A surface that mixes glutamates with exposed leucine, isoleucine and proline side chains asks a binder to accommodate charged and nonpolar groups side by side. The site considered here belongs to a HicB-like antitoxin domain-containing protein from Pleomorphomonas, and the binder is an antibody Fv. All structures and outcomes described are computed, and none has been measured.

Target sequence: MAYAVALIHEEENSSFGVSFPDFPGCVSAASNLNDAIARAAVALAAHVKTLGENSQTLPALRTIDDIRRTLEIREAIIAAVPVDMPGKSIPVQITLNEHLLAALDRSAKASGTTRSDKIAEAIRASLRV

Starting design: VH: QVQLQESGPGLVKPSETLSLTCTVSGFPVSGSSWHWVRQAPGKGLEWLGVISFSGSTKYNTPFTSRLTISVDTSKNQFSLKLSSVTAADTAVYYCARFLMLALLHWGQGTLVTVSS VL: EIVLTQSPDFQSVTPKEKVTITCRASQSVDIFLHWYQQKPDQSPKLLIKHITTLASGIPSRFSGSGSGTDFTLTINSLEAEDAATYYCQQNLKGPFTFGQGTKLEIK

Folding the sequences together gives this model.
Amino acid sequence: MAYAVALIHEEENSSFGVSFPDFPGCVSAASNLNDAIARAAVALAAHVKTLGENSQTLPALRTIDDIRRTLEIREAIIAAVPVDMPGKSIPVQITLNEHLLAALDRSAKASGTTRSDKIAEAIRASLRV
Amino acid sequence: QVQLQESGPGLVKPSETLSLTCTVSGFPVSGSSWHWVRQAPGKGLEWLGVISFSGSTKYNTPFTSRLTISVDTSKNQFSLKLSSVTAADTAVYYCARFLMLALLHWGQGTLVTVSS
Amino acid sequence: EIVLTQSPDFQSVTPKEKVTITCRASQSVDIFLHWYQQKPDQSPKLLIKHITTLASGIPSRFSGSGSGTDFTLTINSLEAEDAATYYCQQNLKGPFTFGQGTKLEIK
């Protein structure tokens, strides 16, 4: 799990706005702080997914200390928001039982996805302990 | 609903001190950072300085020896004093409120002419 | 001090045309690049904050783009009321600075 730095600030109409210095254009807002942070996490995940799907360059994630050191503005709360950053795809070679692989391929096709995506889904489900 | 209004003399003699007040309504002056920006006739915008909600100030480099920004919480005002003025200080002076990490609320501006 | 250089200084434009104004910073300003509109005899008005985010009440024909040191304000279909001077501004590092301005006039 990676973390992106968020700036939380007062918006017009006494609401809270959130922006991400590492992701220009990724913003959210809500009437209270907790909702603003929750919506920011959702907005960030969607924004990152779109960048990955469009083969756009993903930014390096700066730390809170990095942002605090360069930012002279003090009117914002600085927070870290968890995000699943897409890693680069690394080819791997694996050996599976032929019948298991056939079942996997049928499941991937039924879901409208790829063999690789289905394997990754299974690995994530297994590692959620 | 937050409103800012500049006030002060429109004419100041050379070598004297330019003194302006920004009256804030709809929000306590202690709750924000407040800026001064000026614009000489026919020219662009020039940032002068800020007083933060903590009372600390920062001034643009050419003005560090001449500029003072201060707050009067009892009158809900903040002020600008610029000493030793010349004709080059003739400008429209704007007060502005920092919100949304930008300068959102601006006063309507007041022209100050430096002339004998 | 971070210097912002706008281009062009002046542009005469036909209504309904697309207008592009650029702003170049002498060093990176991160996301802390904003655009202001100033109509004759009026105060500046915040148009776009943080490169791309429209301020409240700003028409969708305005858009901002760019990153780091190179930024663009775009008006997709110019209206007569858009005749104004436009300024970019940075507030990453003090002293905060404005571009020299771009004046748009209607042909």
């Amino acid at each position: 799990m990676a973390y992106a730095v968020a700036l939380i600030h007062e918006e017009e109409n006494s609401s809270f706005g959130v922006s991400f210095p590492d992701f220009p254009g990724c913003v959210s807002a809500a009437s209270n702080l907790n909702d603003a942070i929750a919506r920011a996490a959702v907005a960030l995940a969607a924004h990152v997914k779109t960048l990955g799907e469009n083969s756009q360059t993903l930014p390096a994630l700066r730390t809170i200390d990095d942002i605090r050191r360069t930012l002279e503005i003090r009117e914002a709360i600085i927070a870290a928001v968890p995000v699943d950053m897409p890693g680069k795809s690394i080819p791997v070679q694996i050996t599976l039982n032929e019948h298991l692989l056939a079942a996997l391929d049928r499941s991937a096709k039924a879901s409208g996805t790829t063999r690789s995506d289905k394997i990754a889904e299974a690995i994530r489900a297994s590692l959620r302990v | 609903q937050v409103q800012l209004q500049e006030s002060g003399p429109g004419l100041v003699k050379p070598s004297e001190t330019l003194s302006l007040t920004c009256t804030v309504s709809g929000f306590p002056v202690s709750g924000s950072s407040w800026h001064w920006v000026r614009q000489a006739p026919g020219k662009g915008l020039e940032w002068l300085g800020v007083i933060s909600f903590s009372g600390s100030t920062k001034y643009n480099t050419p003005f560090t020896s001449r500029l003072t920004i201060s707050v009067d919480t009892s009158k809900n005002q903040f002020s600008l004093k610029l000493s030793s003025v010349t004709a080059a200080d003739t400008a429209v002076y704007y007060c502005a409120r920092f919100l949304m990490l930008a300068l959102l609320h601006w006063g309507q501006g007041t022209l100050v002419t430096v002339s004998s | 001090e971070i210097v912002l250089t706008q281009s062009p200084d002046f542009q005469s434009v036909t209504p309904k045309e697309k207008v592009t104004i650029t702003c170049r910073a002498s060093q990176s300003v991160d996301i802390f690049l904003h655009w202001y509109q100033q109509k004759p005899d009026q105060s500046p008005k915040l148009l776009i904050k943080h490169i791309t985010t429209l301020a409240s009440g700003i028409p969708s024909r305005f858009s901002g783009s760019g990153s780091g040191t190179d930024f663009t304000l775009t008006i997709n279909s110019l209206e007569a009321e858009d005749a104004a001077t436009y300024y970019c501004q940075q507030n990453l590092k003090g002293p905060f600075t404005f571009g020299q301005g771009t004046k748009l006039e209607i042909k």

Residues are numbered sequentially along each chain, not by an antibody scheme. In the starting design, CDR-H3 lies against the target strand around Glu10 and the loop around Glu75, while CDR-L1 and CDR-L3 meet target residues including Pro21, Arg62, Leu71 and Ile73. Each variant is made from the best design so far and compared with it.

Light-chain D30T, in CDR-L1, is predicted to bind worse than the starting design. The aspartate forms a salt bridge with target Arg62, whereas the threonine design cannot be placed reliably on the target. A short, neutral threonine probably gives up the charge pair without offering enough in return. Light-chain Asp30 stays.

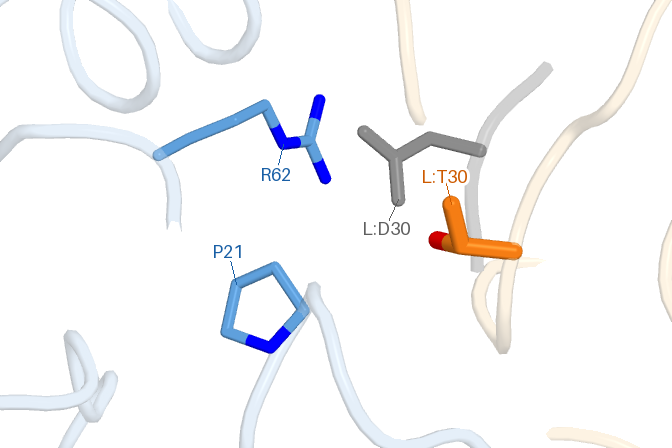
Light-chain D30T is shown with the old side chain in gray, the new one in orange, and target Pro21 and Arg62 in blue. The close-ups each come from a single predicted structure, whose polar contacts are dashed; the text follows the consensus of the predictions, so the two can differ.

Heavy-chain L104M, in CDR-H3, reduces predicted binding. The leucine rests against target Glu12, and the binding geometry with methionine is uncertain. Both residues are nonpolar, so the cost may come from exchanging a branched side chain for a more flexible one. The mutation is dropped.

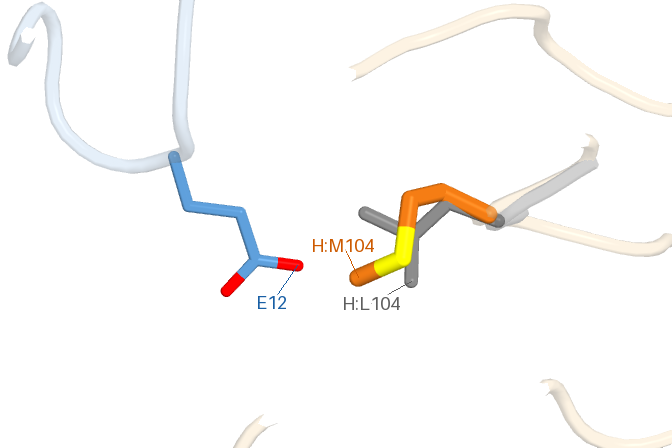
Heavy-chain L104M is shown beside target Glu12.

Light-chain I31F, in CDR-L1, is predicted to bind better. Isoleucine contacts target Pro21 and Pro24, and phenylalanine keeps both while reaching Leu7, Ser19 and Phe20. The broad ring appears to cover this largely nonpolar patch more fully, and aromatic faces generally sit well on prolines. Elsewhere, heavy-chain His105 gains a hydrogen bond to target Glu12, and light-chain Leu92 meets target Thr70. The mutation is carried forward.

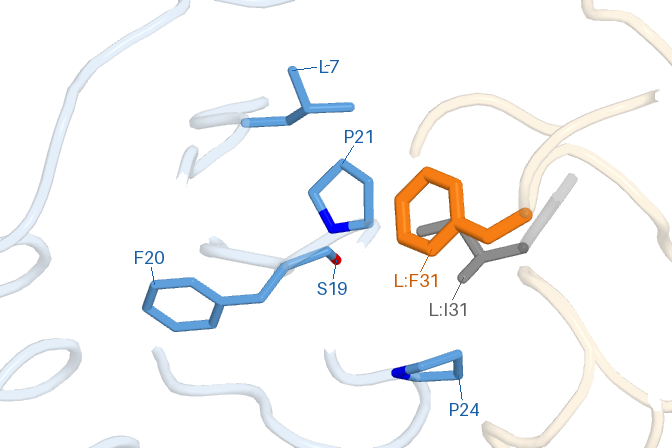
Light-chain I31F is shown among target Leu7, Ser19, Phe20, Pro21 and Pro24.

With heavy-chain L99R, in CDR-H3, predicted binding is sharply reduced. The leucine lies along target Glu10, Glu11 and Glu12, but no dependable complex emerges with arginine. Although a positive charge looks suited to this acidic stretch, the result suggests that the fit of leucine against the nonpolar parts of these residues matters more. Leucine is retained.

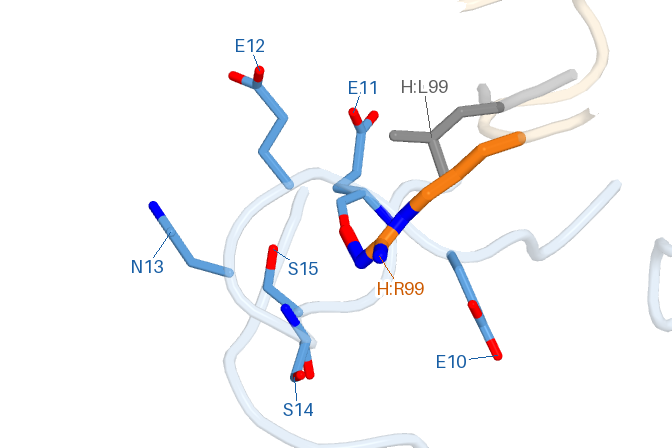
Heavy-chain L99R is shown along the target segment from Glu10 to Ser15.

Heavy-chain F98Y, also in CDR-H3, is predicted to be highly deleterious. Phenylalanine sits against target Ile73 and Glu75, and the tyrosine design has no well-defined placement. The only addition is a hydroxyl, which may lack either room or a hydrogen-bond partner at the tip of the ring. The mutation is not kept.

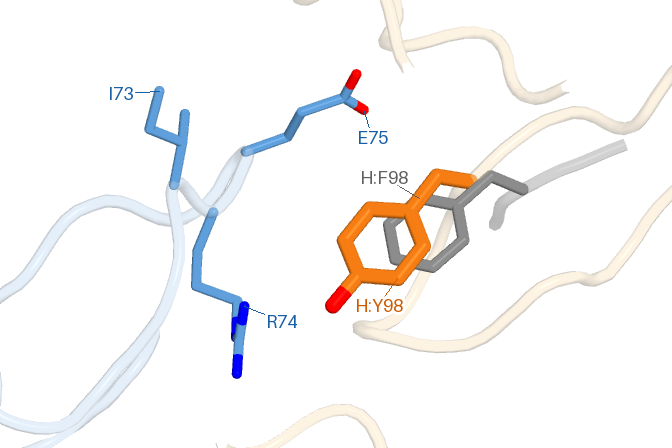
Heavy-chain F98Y is shown with target Ile73, Arg74 and Glu75.

Light-chain D30I gives a far better predicted binder. The salt bridge to target Arg62 is replaced by packing against Arg62 and the helix residue Ile67, while the hydrogen bond from heavy-chain His105 to target Glu12 is lost. Threonine and isoleucine both remove the charge and both branch at the beta carbon, but isoleucine is larger and wholly nonpolar. Their opposite outcomes suggest that sufficient hydrophobic contact here more than repays the lost salt bridge. The best design so far now carries light-chain D30I/I31F.

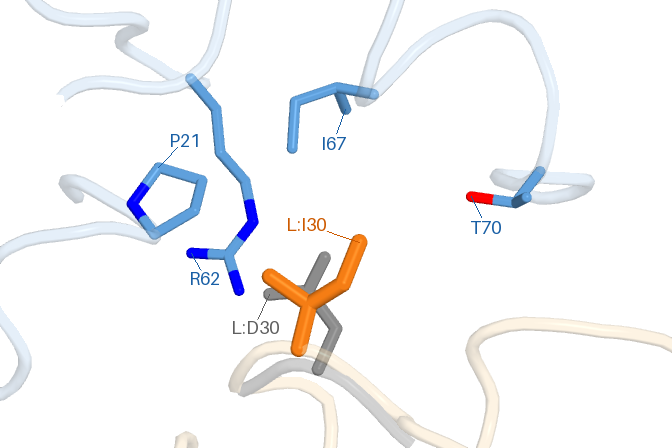
Light-chain D30I is shown with target Pro21, Arg62, Ile67 and Thr70.

The heavy-chain L99Y design is predicted to bind much worse. Leucine's contacts with target Glu10 through Glu12 give way to an uncertain arrangement of the complex. As with arginine, a larger side chain with a polar end seems a poor match for the space that leucine occupies, and the design is set aside.

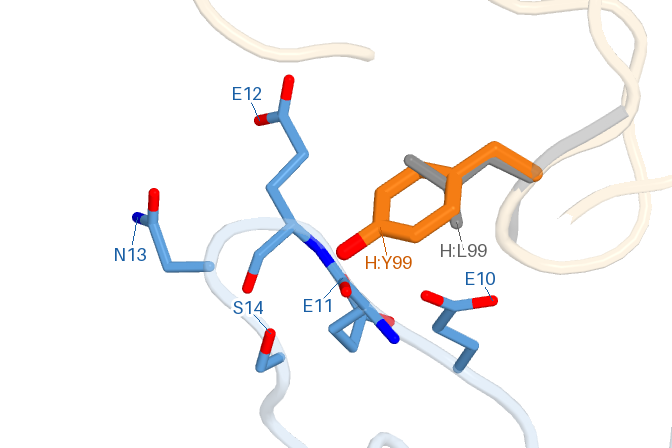
Heavy-chain L99Y is laid onto the earlier design's pose, beside target Glu10 through Ser14.

Heavy-chain F98S is predicted to be severely damaging. It removes the ring that meets target Ile73 and Glu75, and no contacts can be assigned to serine with confidence. Taken with the tyrosine result, this implies that the position needs both bulk and a nonpolar tip. Phenylalanine remains.

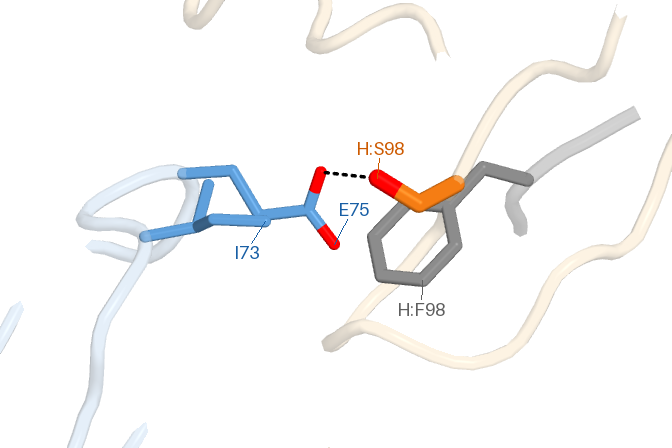
Heavy-chain F98S is shown next to target Ile73 and Glu75.

In CDR-H1, heavy-chain S33R produces a much poorer predicted binder. Serine donates a hydrogen bond to target Glu75, while the arginine design does not settle into a trustworthy pose. Arginine could in principle pair with that glutamate, but it is probably too long for a gap that serine already spans. The mutation is discarded.

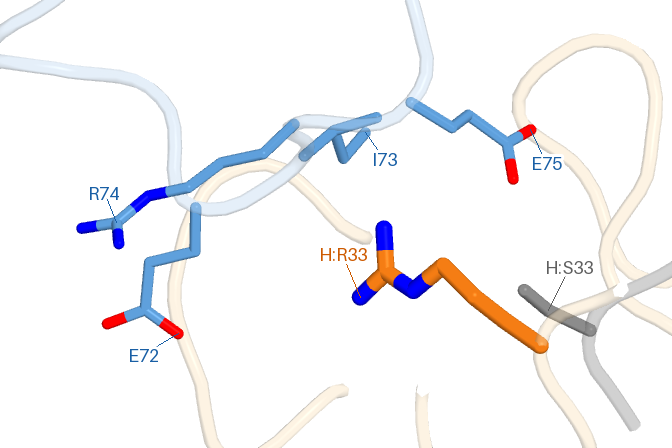
Heavy-chain S33R is shown by the target loop from Glu72 to Glu75.

Heavy-chain L101I, in CDR-H3, greatly reduces predicted binding. Leucine nestles among target Leu7, His9, Glu75 and Ala76, linking the strand to the loop, and its replacement leaves the binding mode unresolved. The two side chains are isomers, so shape is the likely cause: branching closer to the backbone may disturb the packing or the conformation of CDR-H3. Leucine stays.

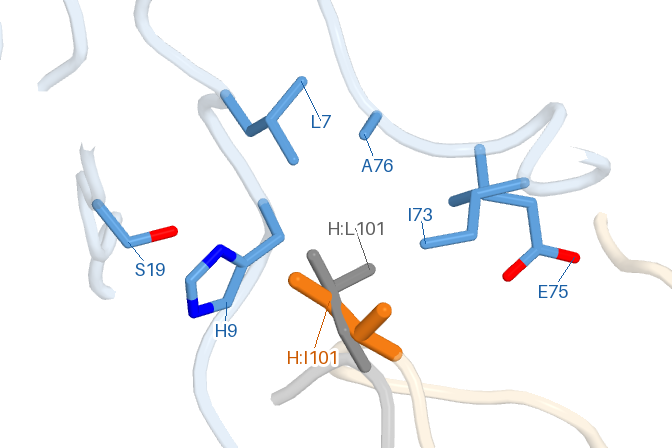
Heavy-chain L101I is shown among target Leu7, His9, Ser19, Ile73, Glu75 and Ala76.

Light-chain N91L, in CDR-L3, is predicted to be beneficial. Asparagine lies against target Ile73, whereas leucine only grazes Leu71 and Ile73. Light-chain Phe96 gains contact with target Ile73, and heavy-chain Leu101 loses contact with target Glu75. The new residue's own contacts do not explain the improvement, though removing a polar amide beside a hydrophobic target residue may help the neighbouring side chains pack. The mutation joins light-chain D30I/I31F in the best design so far.

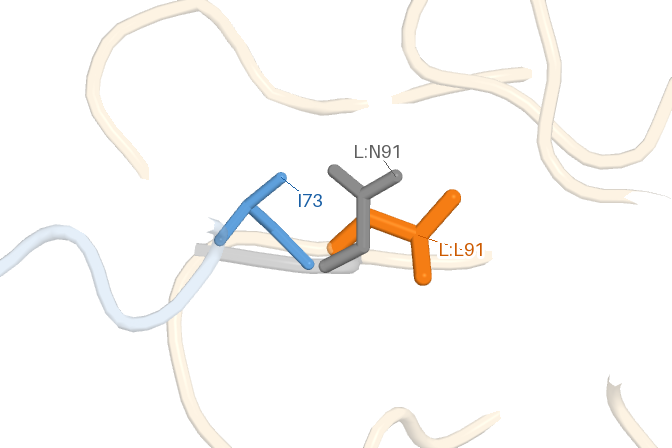
Light-chain N91L is shown near target Ile73.

Light-chain G94Y, further along CDR-L3, leaves predicted binding essentially unchanged. The backbone hydrogen bond to target Glu72 persists, and the tyrosine adds packing against the same residue. Heavy-chain Ser33 and light-chain Lys93 gain packing against target Glu75 and Thr70, respectively, but heavy-chain Lys58 loses its salt bridge to target Glu72. These changes may offset one another, and glycine is kept.

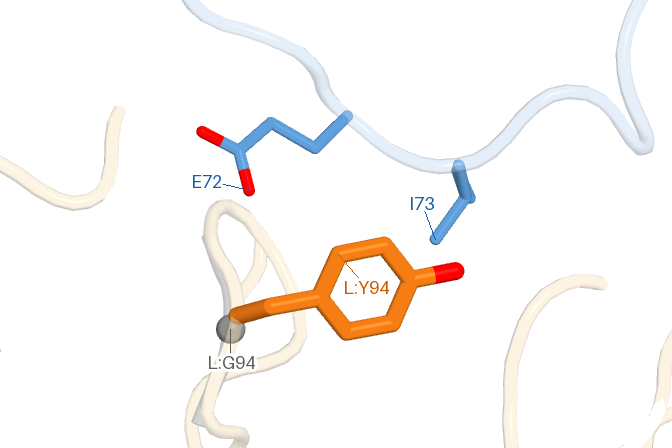
Light-chain G94Y is shown with target Glu72 and Ile73.

Heavy-chain G31R, in CDR-H1, is predicted to be neutral. Glycine makes only marginal contact with target Glu10, and arginine finds no lasting partner on the target. The added charge presumably faces solvent, where it contributes little. The mutation is not carried forward.

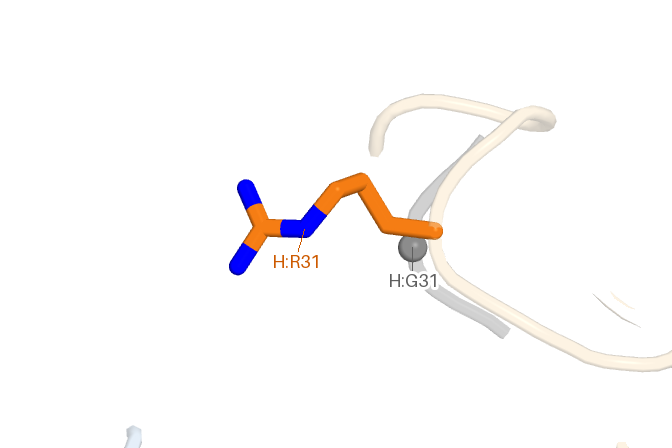
Heavy-chain G31R is shown with no target residue close enough to be drawn.

In CDR-H2, heavy-chain F53K is predicted to be tolerated, with about the same binding. Phenylalanine leans on target Arg74 and Glu75, while lysine merely brushes Glu10. Either the ring's packing contributes little, or a positive charge near this acidic surface compensates for its loss. With no clear gain, phenylalanine is retained.

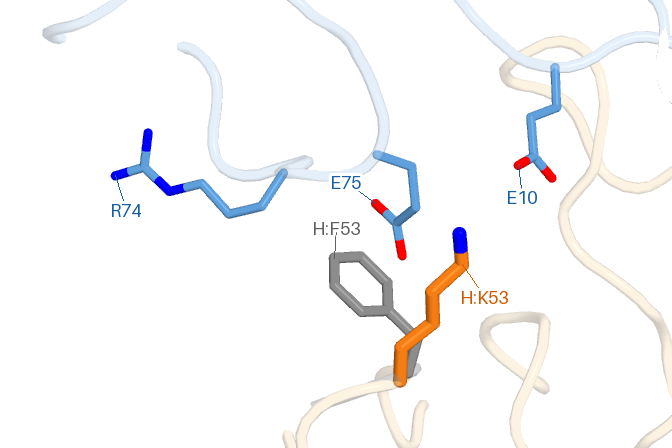
Heavy-chain F53K is shown with target Glu10, Arg74 and Glu75.

Heavy-chain R97Q, at the base of CDR-H3, is predicted to bind far worse. In the best design so far, arginine forms a salt bridge with target Glu10. Neutral glutamine cannot reproduce that pairing, and its design has no reliable orientation on the target. Loss of the charge pair is a plausible cause, although arginine may also support the shape of the loop. The mutation is rejected.

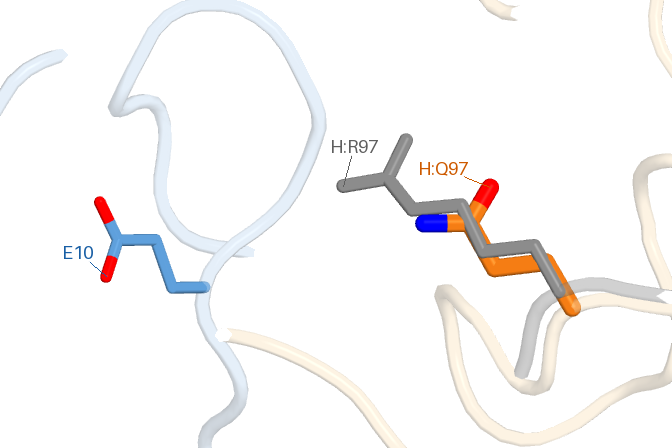
Heavy-chain R97Q is shown beside target Glu10.

Heavy-chain L101I, now in the presence of light-chain N91L, is again predicted to be strongly deleterious. Leucine here contacts target Leu7, His9 and Ala76, and the isoleucine complex is once more poorly defined. The preference for leucine thus holds even without its earlier contact with target Glu75, and leucine is kept.

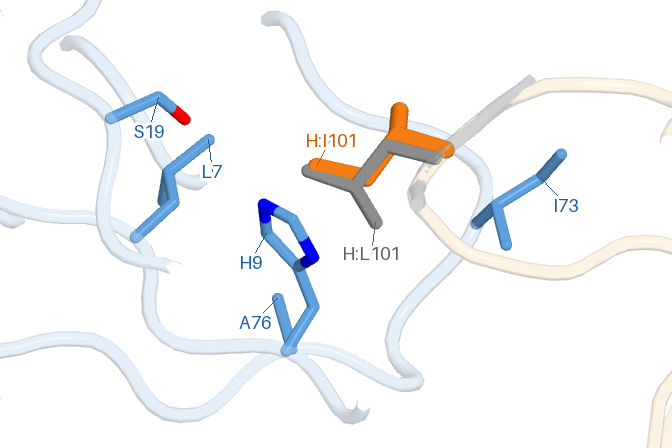
Heavy-chain L101I is shown with target Leu7, His9, Ser19, Ile73 and Ala76.

With heavy-chain F53E, predicted binding is greatly reduced. The ring's contacts with target Arg74 and Glu75 disappear, and glutamate makes no persistent contact in their place. Lysine gives up the same packing at no evident cost, so the likelier explanation is repulsion from nearby target carboxylates such as Glu10 and Glu75. The mutation is not adopted.

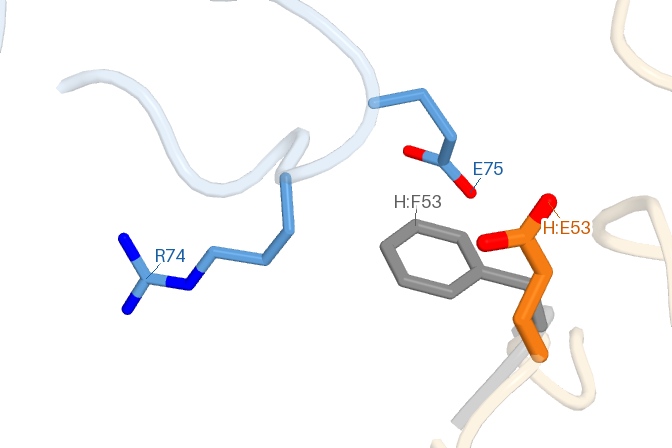
Heavy-chain F53E is shown near target Arg74 and Glu75.

The best design overall carries light-chain D30I/I31F/N91L with an unchanged heavy chain. It is predicted to bind far better than the starting design, and its interface is modelled with confidence.

Final design: VH: QVQLQESGPGLVKPSETLSLTCTVSGFPVSGSSWHWVRQAPGKGLEWLGVISFSGSTKYNTPFTSRLTISVDTSKNQFSLKLSSVTAADTAVYYCARFLMLALLHWGQGTLVTVSS VL: EIVLTQSPDFQSVTPKEKVTITCRASQSVIFFLHWYQQKPDQSPKLLIKHITTLASGIPSRFSGSGSGTDFTLTINSLEAEDAATYYCQQLLKGPFTFGQGTKLEIK

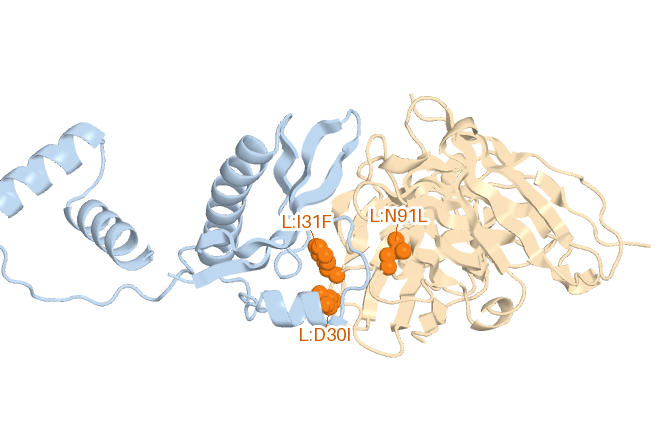
The whole final complex is shown with the target in pale blue, the binder in pale orange, and the side chains that differ from the start as orange spheres.

Against this target, the predictions favor a light chain that brings substantial nonpolar side chains to the hydrophobic part of the site. Light-chain Phe31 covers the patch around target Leu7, Pro21 and Pro24, and light-chain Ile30 suits target Arg62 and Ile67 better than aspartate or threonine does. Leucine is preferred to asparagine at light-chain position 91, near target Ile73, perhaps for indirect reasons.

On the heavy chain, the predictions favor closely fitted nonpolar residues at Phe98, Leu99 and Leu101, together with a small hydrogen-bond donor, Ser33, for target Glu75 and a positive partner, Arg97, for target Glu10. Leucine is also preferred to methionine at heavy-chain position 104. Heavy-chain positions 31 and 53 accept a positive charge, and light-chain position 94 accepts tyrosine, without predicted benefit. The changes to avoid are altering the size or branching of the CDR-H3 packing residues, introducing arginine into a close contact merely because glutamate is nearby, and placing a negative charge at heavy-chain position 53, beside the target's acidic surface.